# Minibinder swaps against creatinase

An arginine near the start of the creatinase chain was the landmark of this site, with acidic, basic and hydrophobic side chains of an 88-residue minibinder gathered around it. All structures and effects on binding here were estimated by modeling, and none was tested experimentally.

Target sequence: MTARQLQVGDILSLNTFPMISGYYTALERTMFVREVDEASLKVWEANVATHEYGMSLLKPGVSCAEVTQKINAFLEERNLLQYRTFGYGHSFGVLSHYYGREAGLELREDIDTVLEPGHVVSMEPMLTIPEGQPGAGGYREHDILVIGEDGAEDITGYPYGPSFNVVG

Starting binder: LRVYIYDFDDGNVYEYESENNDDYIRILRDYFGSDPLFEPILARVVPFFPPAAEYLEIEIYDNRERDDDDDDYFGFRRLRRVIFEFDN

Backbone model:
Amino acid sequence: MTARQLQVGDILSLNTFPMISGYYTALERTMFVREVDEASLKVWEANVATHEYGMSLLKPGVSCAEVTQKINAFLEERNLLQYRTFGYGHSFGVLSHYYGREAGLELREDIDTVLEPGHVVSMEPMLTIPEGQPGAGGYREHDILVIGEDGAEDITGYPYGPSFNVVG
Amino acid sequence: LRVYIYDFDDGNVYEYESENNDDYIRILRDYFGSDPLFEPILARVVPFFPPAAEYLEIEIYDNRERDDDDDDYFGFRRLRRVIFEFDN
Repeated sequence: MTARQLQVGDILSLNTFPMISGYYTALERTMFVREVDEASLKVWEANVATHEYGMSLLKPGVSCAEVTQKINAFLEERNLLQYRTFGYGHSFGVLSHYYGREAGLELREDIDTVLEPGHVVSMEPMLTIPEGQPGAGGYREHDILVIGEDGAEDITGYPYGPSFNVVG
Repeated sequence: LRVYIYDFDDGNVYEYESENNDDYIRILRDYFGSDPLFEPILARVVPFFPPAAEYLEIEIYDNRERDDDDDDYFGFRRLRRVIFEFDN
């Protein structure tokens, strides 16, 4: 038995699940305790760039598969696709984010669902760097967006990235 | 305000009640005071949620330490789950 105490330079994931007016939402932030080493910073910045690119693709008329393929290409160009973990996002329903997945709106290669105004979709690319490599660990930012007439509005409201989430 | 703190290192659940939603800062200090890094992290996150929030669950994972028994994040170690049930 060993109590885990946080140490400077630790990478954390904060997963949050608020309920607001009966609707469940979610967000996740990568955080570092006080300092971030150079290798981890590079991975974190790359994942943030992936996250921002992915959010920029969300608009009515695009399919989930198309968004996914573009994010895959973005990561491939940076030699990071091999570190991708999970899909890039999914819809949200009244009951939970699992309900949205059951409705067939998930940002994965095999999902042809077309985004429409009023859809609520997460953007959550994750990179996982294996043990023994510089920057080892898991990196994810999870935001919630509402599809509008021309793009999507990020309604999450909590800042992400190294400018905000080196904490302590 | 009700707060439940699940400590996955010792296996205990710590429970606290208050008539004032704003007491969450004091509760976090009371339970995390011996680890000066946890309380500031949680105190940073909670104020960003809207005042109408009825429920907030926060899970904190160590994303450098694998835990093969927890599949939620491909086996990263869960450190704490904190549940806030707000009075609205």

That arginine, the target's Arg4, formed a salt bridge with binder Asp62. The binder's third strand paired backbone to backbone with the target strand running from Ile11 to Met19, while its second helix lay over a largely hydrophobic surface that included target Leu6, Leu14, Tyr158 and Val167. In each round, a script made one swap in the running best.

## Round 1: R77M

Predicted binding strength for the R77M variant seemed level with the starting design, which remained the running best. Binder Arg77, in the fourth strand, had packed against target Arg4 despite their like charges, whereas methionine made no lasting contact. Any relief from repulsion may have been offset by lost packing and the loss of binder Arg64's salt bridge to target Asp37.

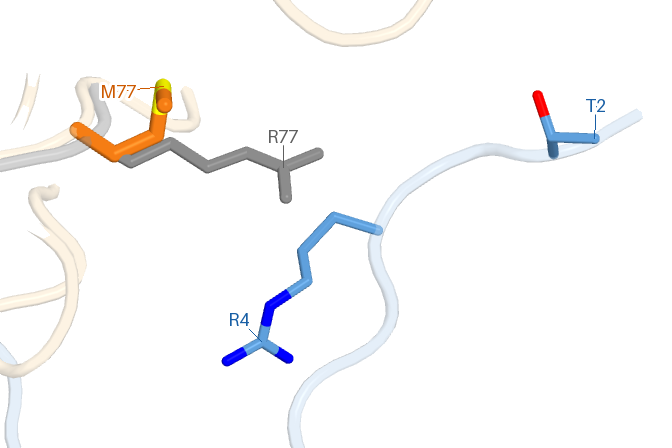
R77M beside target Thr2 and Arg4, with the old side chain gray, the new one orange and target residues blue. Here and below, any dashes link polar atoms that lie close in one sampled model; only those that persist from model to model count as bonds in the text.

## Round 2: R64L

The bottom line on R64L was that modeled binding was unaffected. The binder's loop arginine had hydrogen-bonded to target Ser40 and the backbones of Gly9 and Ala136, packed on Ile11 and formed the Asp37 salt bridge. Leucine merely rested against Ala136, so that polar network apparently contributed little on balance.

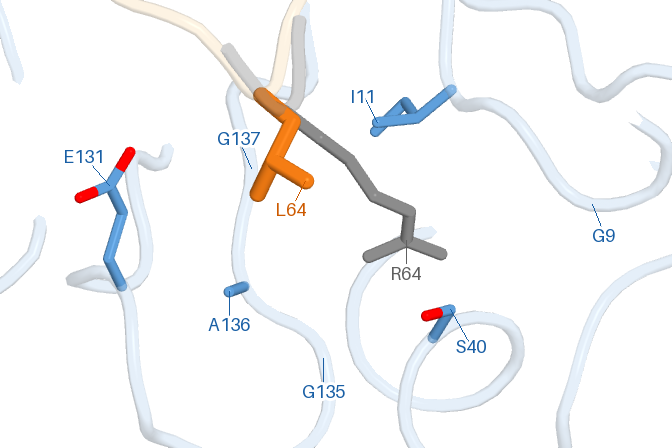
R64L among target Gly9, Ile11, Ser40 and Ala136.

## Round 3: F74L

Where F74L was made, the binder's predicted affinity was preserved. Its loop phenylalanine had lain against target Thr85 and Phe86, while the smaller leucine only grazed Asn15, Phe86 and Arg140. The aromatic ring seemed dispensable.

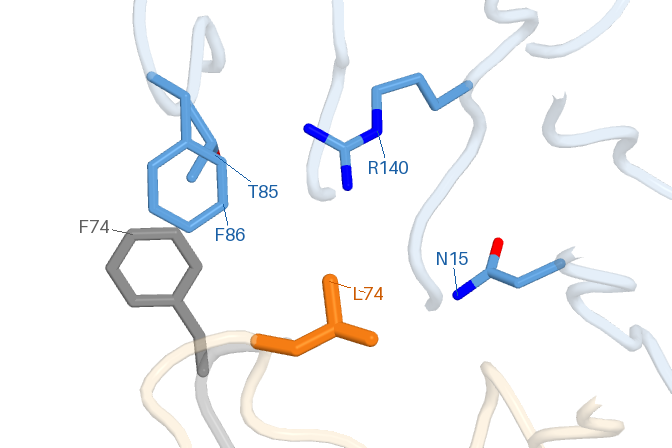
F74L near target Asn15, Thr85, Phe86 and Arg140.

## Round 4: Y55W

Computationally, the binder carrying Y55W bound comparably to the running best. Tyr55, in the binder's third strand, had made a backbone hydrogen bond with target Met19. Tryptophan kept it and also packed on Met19, but the extra surface brought no evident benefit.

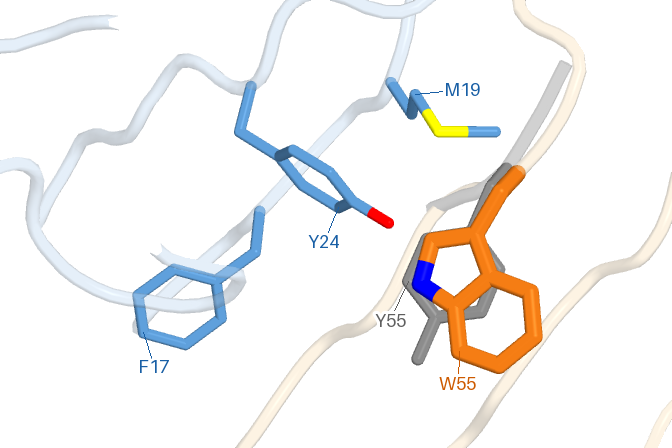
Y55W beside target Phe17, Met19 and Tyr24.

## Round 5: V45F

The V45F variant was predicted to associate with the target as readily as the running best. Val45, on the binder's second helix, had touched target Leu14, and phenylalanine reached further to Met31 and Tyr158. This hydrophobic patch seemed to have room for a ring without rewarding it.

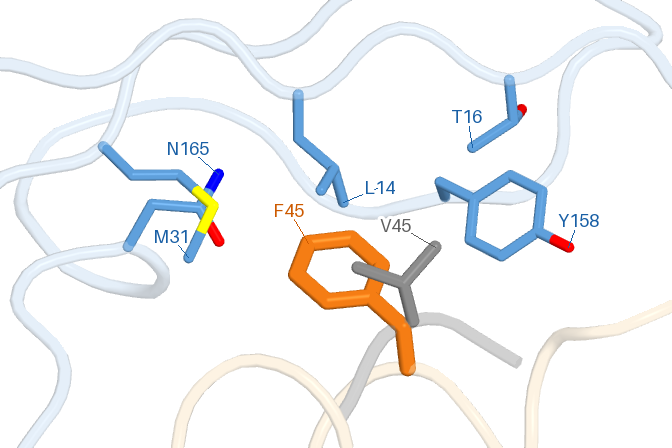
V45F among target Leu14, Met31 and Tyr158.

## Round 6: Y55D

When it came to Y55D, computed binding stayed where it was. Aspartate retained the binder's backbone hydrogen bond with target Met19. That bond uses main-chain atoms, which may explain why a small acid could stand in for an aromatic ring.

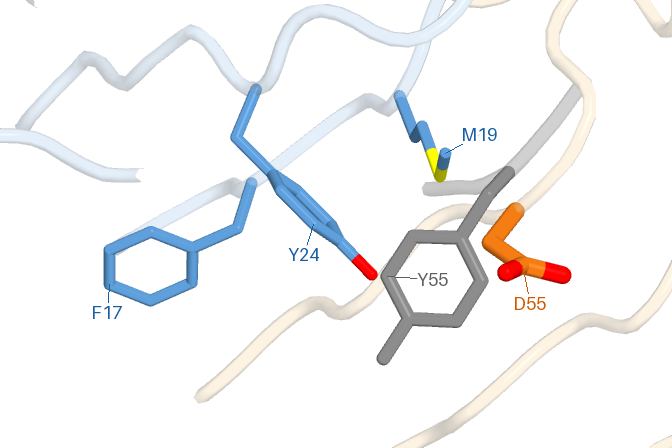
Y55D near target Phe17, Met19 and Tyr24.

## Round 7: A53D

Modeled binding strength for A53D appeared to match the running best. The binder's loop alanine had only brushed target Met19 and Ile20, and aspartate added a hydrogen bond to the backbone of Ser21. However, neighboring binder Glu54 lost its backbone pairing with Met19, possibly canceling the gain.

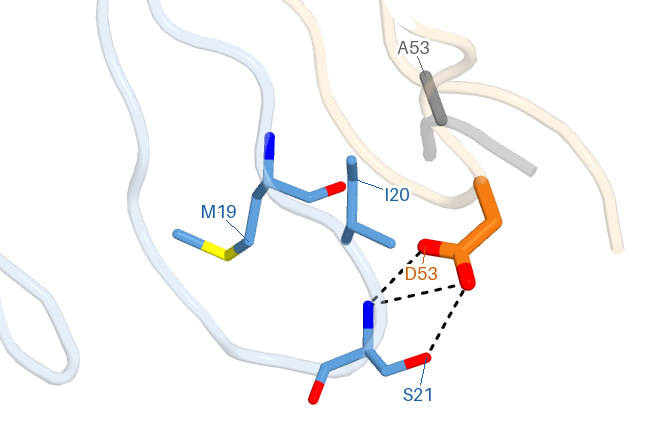
A53D beside target Met19, Ile20 and Ser21.

## Round 8: Y55R

The verdict on Y55R was improved predicted binding, and it became the running best. Arginine kept the backbone bond with target Met19, packed on that residue and hydrogen-bonded to Tyr24, although binder Val45 lost contact with target Leu14. Tryptophan had also packed on Met19 without benefit, so arginine's long reach to Tyr24, or its positive charge, was the likelier cause.

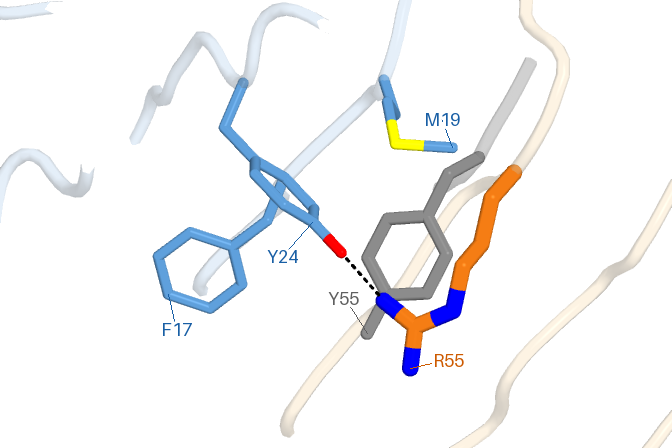
Y55R alongside target Phe17, Met19 and Tyr24.

## Round 9: L79D

With L79D, the binder's computed affinity slipped, and the swap was dropped. Leu79, in the binder's fourth strand, had packed against target Arg4. Aspartate scarcely reached it and formed no salt bridge, which suggested that nonpolar packing suited this spot better than an opposite charge.

Other contacts shifted too. Binder Asp9 lost its hydrogen bond to the Arg4 backbone, and binder Phe49 came off target Pro18 and Leu27. New packing by binder Val45 and Pro50 evidently did not compensate.

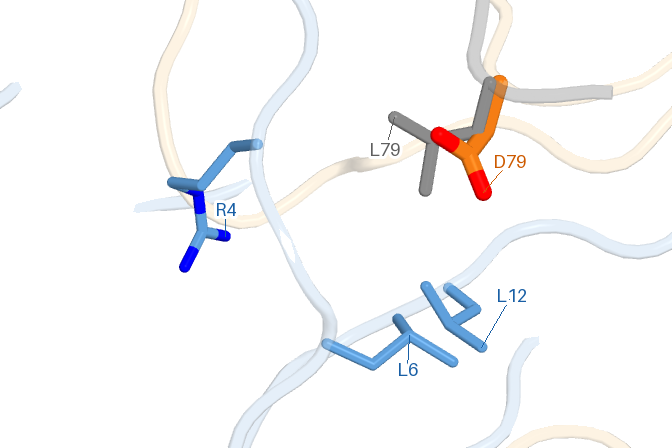
L79D near target Arg4, Leu6 and Leu12.

## Round 10: D35S

In the models, the D35S binder bound about as well as the running best. In that design, the binder's loop residue Asp35 packed on target Gln5 and hydrogen-bonded to the backbone of Leu6. The shorter serine kept only a glancing contact with Gln5, at no apparent cost.

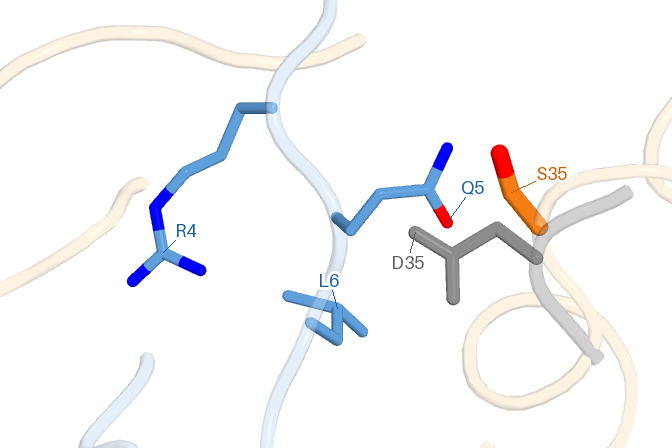
D35S beside target Arg4, Gln5 and Leu6.

## Round 11: N20D

The N20D variant was expected to engage the target as readily as the running best. Neither asparagine nor aspartate at this binder loop position held a contact with the target, so the added charge probably lay too far away to matter.

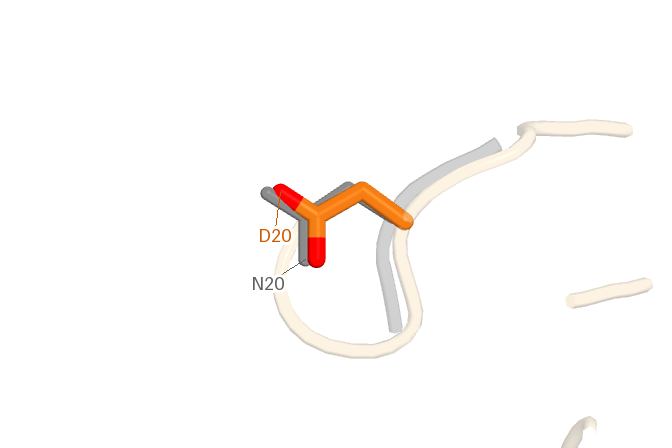
N20D, with no target residue close enough to be drawn.

## Round 12: D35N

As for D35N, predicted binding got better, and the swap joined Y55R in the running best. Asparagine preserved the contacts with target Gln5 and the Leu6 backbone and added a hydrogen bond to the backbone of Arg4.

An amide can both donate and accept hydrogen bonds, whereas a carboxylate only accepts them, which suits asparagine to an exposed stretch of main chain. Serine had removed the charge without helping, so the added bond was the more plausible explanation.

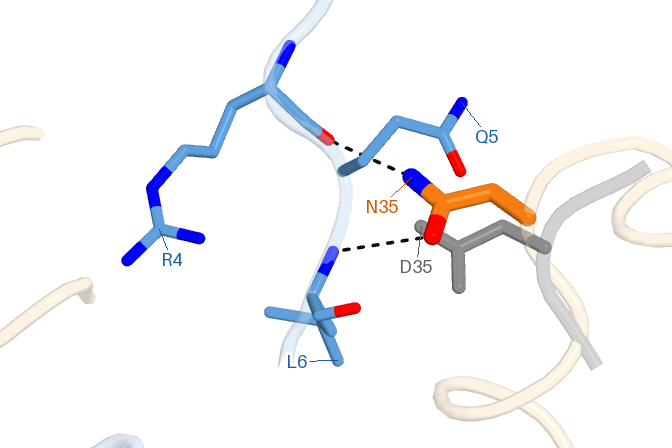
D35N next to target Arg4, Gln5 and Leu6.

## Round 13: P50I

Predicted binding strength for P50I came out higher than for the running best, and the swap was carried forward. Binder Pro50, in the loop after the second helix, had touched target Ile20 in the starting design but by now had no persistent contact, and isoleucine made none either. The contacts did not explain the gain, though replacing proline may have let the loop settle differently.

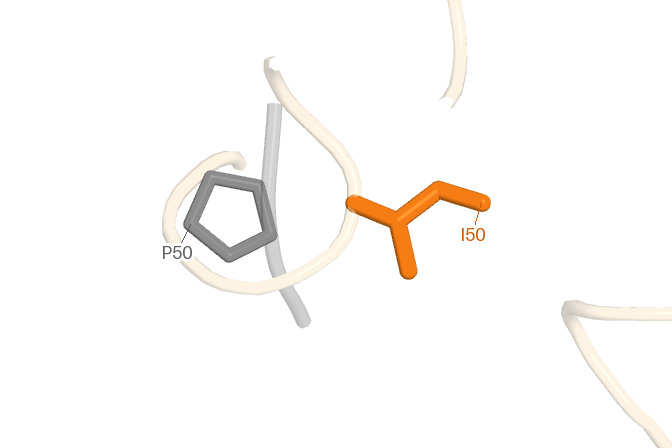
P50I, with no target residue near enough to be shown.

## Round 14: F38Y

The upshot of F38Y was no change in computed binding. On the binder's second helix, both rings packed against target Leu6, and tyrosine's hydroxyl found no partner on the target.

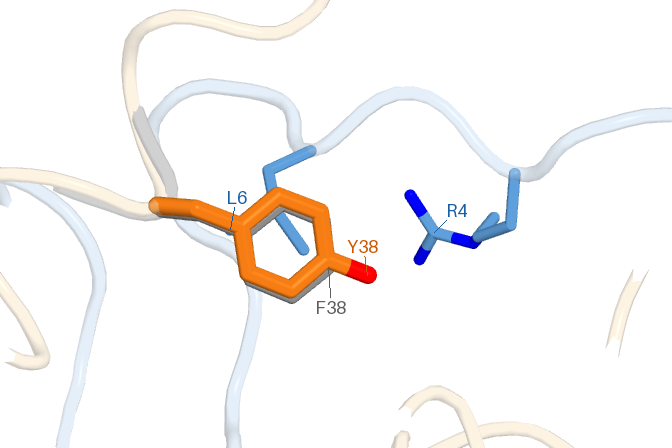
F38Y near target Arg4 and Leu6.

## Round 15: D9S

With D9S in place, modeled affinity held steady. Serine in this binder loop still packed on target Ala3 but lacked aspartate's hydrogen bond to the Arg4 backbone. That bond therefore seemed expendable, and its loss alone was unlikely to explain the L79D result.

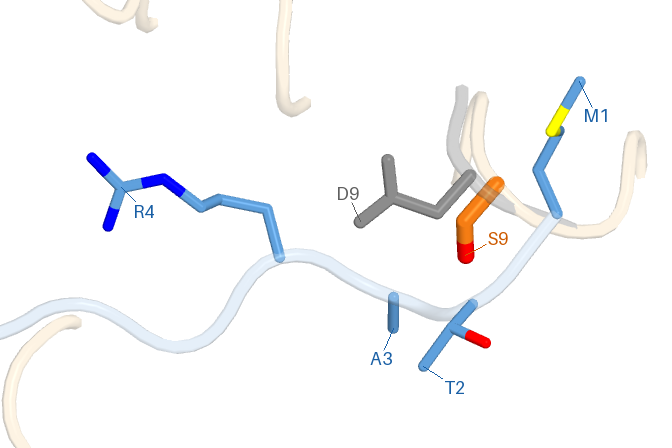
D9S beside target Met1, Thr2, Ala3 and Arg4.

## Round 16: R44S

Computationally, the R44S binder was on a par with the running best. Arg44, on the binder's second helix, had packed on target Phe164 and Val167 and hydrogen-bonded to the Phe164 backbone. Serine kept the Val167 contact and bonded through its own backbone to Tyr158, while binder Phe48 shifted from target Pro159 to Gly157. The changes seemed to balance.

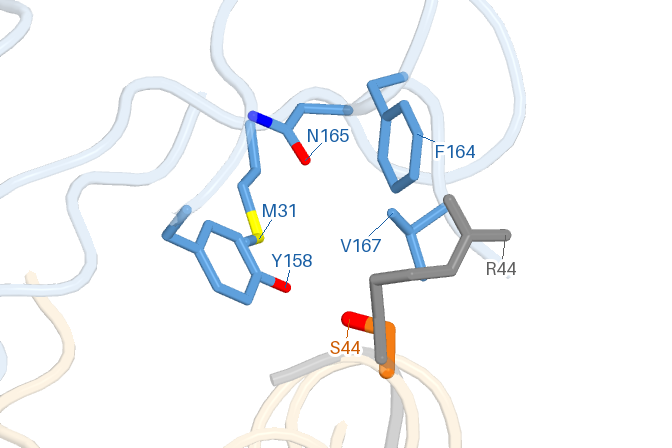
R44S among target Tyr158, Phe164 and Val167.

## Round 17: I58V

The I58V variant was predicted to associate about as readily as the running best. Valine, one carbon shorter, still packed on target Leu14 from the binder's third strand. Both residues are β-branched and favor strands, which probably made the exchange easy.

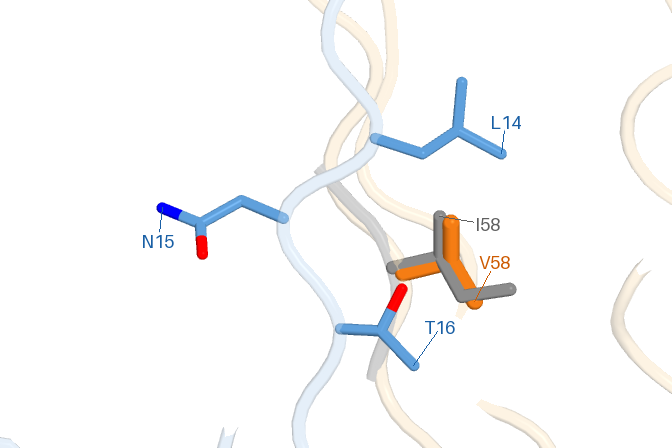
I58V beside target Leu14, Asn15 and Thr16.

## Round 18: R44T

For R44T, predicted binding stayed put. Threonine retained the packing on target Val167 but gave up arginine's contacts with Phe164, and binder Phe48 shifted as it had with serine. Neither small residue suggested that this position needed a long, charged side chain.

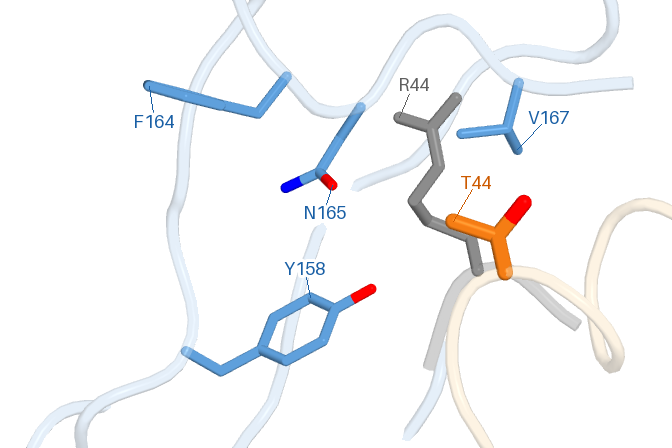
R44T near target Tyr158, Phe164 and Val167.

## The resulting design

The best design overall carried Y55R, D35N and P50I. It was predicted to bind far better than the starting binder, with a confidently modeled interface.

Final binder: LRVYIYDFDDGNVYEYESENNDDYIRILRDYFGSNPLFEPILARVVPFFIPAAERLEIEIYDNRERDDDDDDYFGFRRLRRVIFEFDN

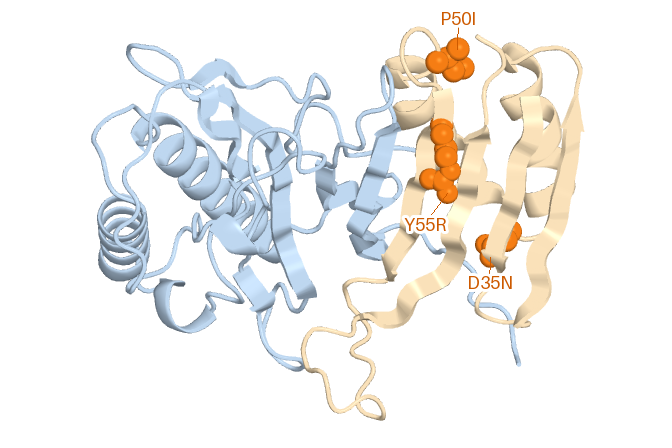
The whole final complex, with the target pale blue, the binder pale orange and the side chains that differ from the start as orange spheres.

## What this target wants from a binder

The predictions favored a binder built on strand pairing and hydrophobic packing. Binder Glu54, Arg55, Glu57, Glu59, Tyr61 and Asn63 made backbone hydrogen bonds along target Ile11 to Met19. Binder Leu56, Ile58 and Ile60 packed on that same strand, while Leu37, Phe38, Ile41, Val45, Phe48 and Phe49 presented a nonpolar helical face. Most of these positions were never varied, so their importance was inferred from contacts.

Around target Arg4, the models favored a hydrophobic residue at binder position 79 and an asparagine at 35 that could bond to the target backbone, alongside the untested Asp62 salt bridge. Arginine was preferred at 55, although its bond to target Tyr24 did not persist in the final model. Isoleucine outdid proline at 50 for reasons the contacts left open.

The swap to avoid was aspartate at 79, where placing an acid near Arg4 weakened predicted binding. Larger rings at 45 and 55 added contacts without predicted benefit, and binder positions 9, 44, 64, 74 and 77 each tolerated losing contacts.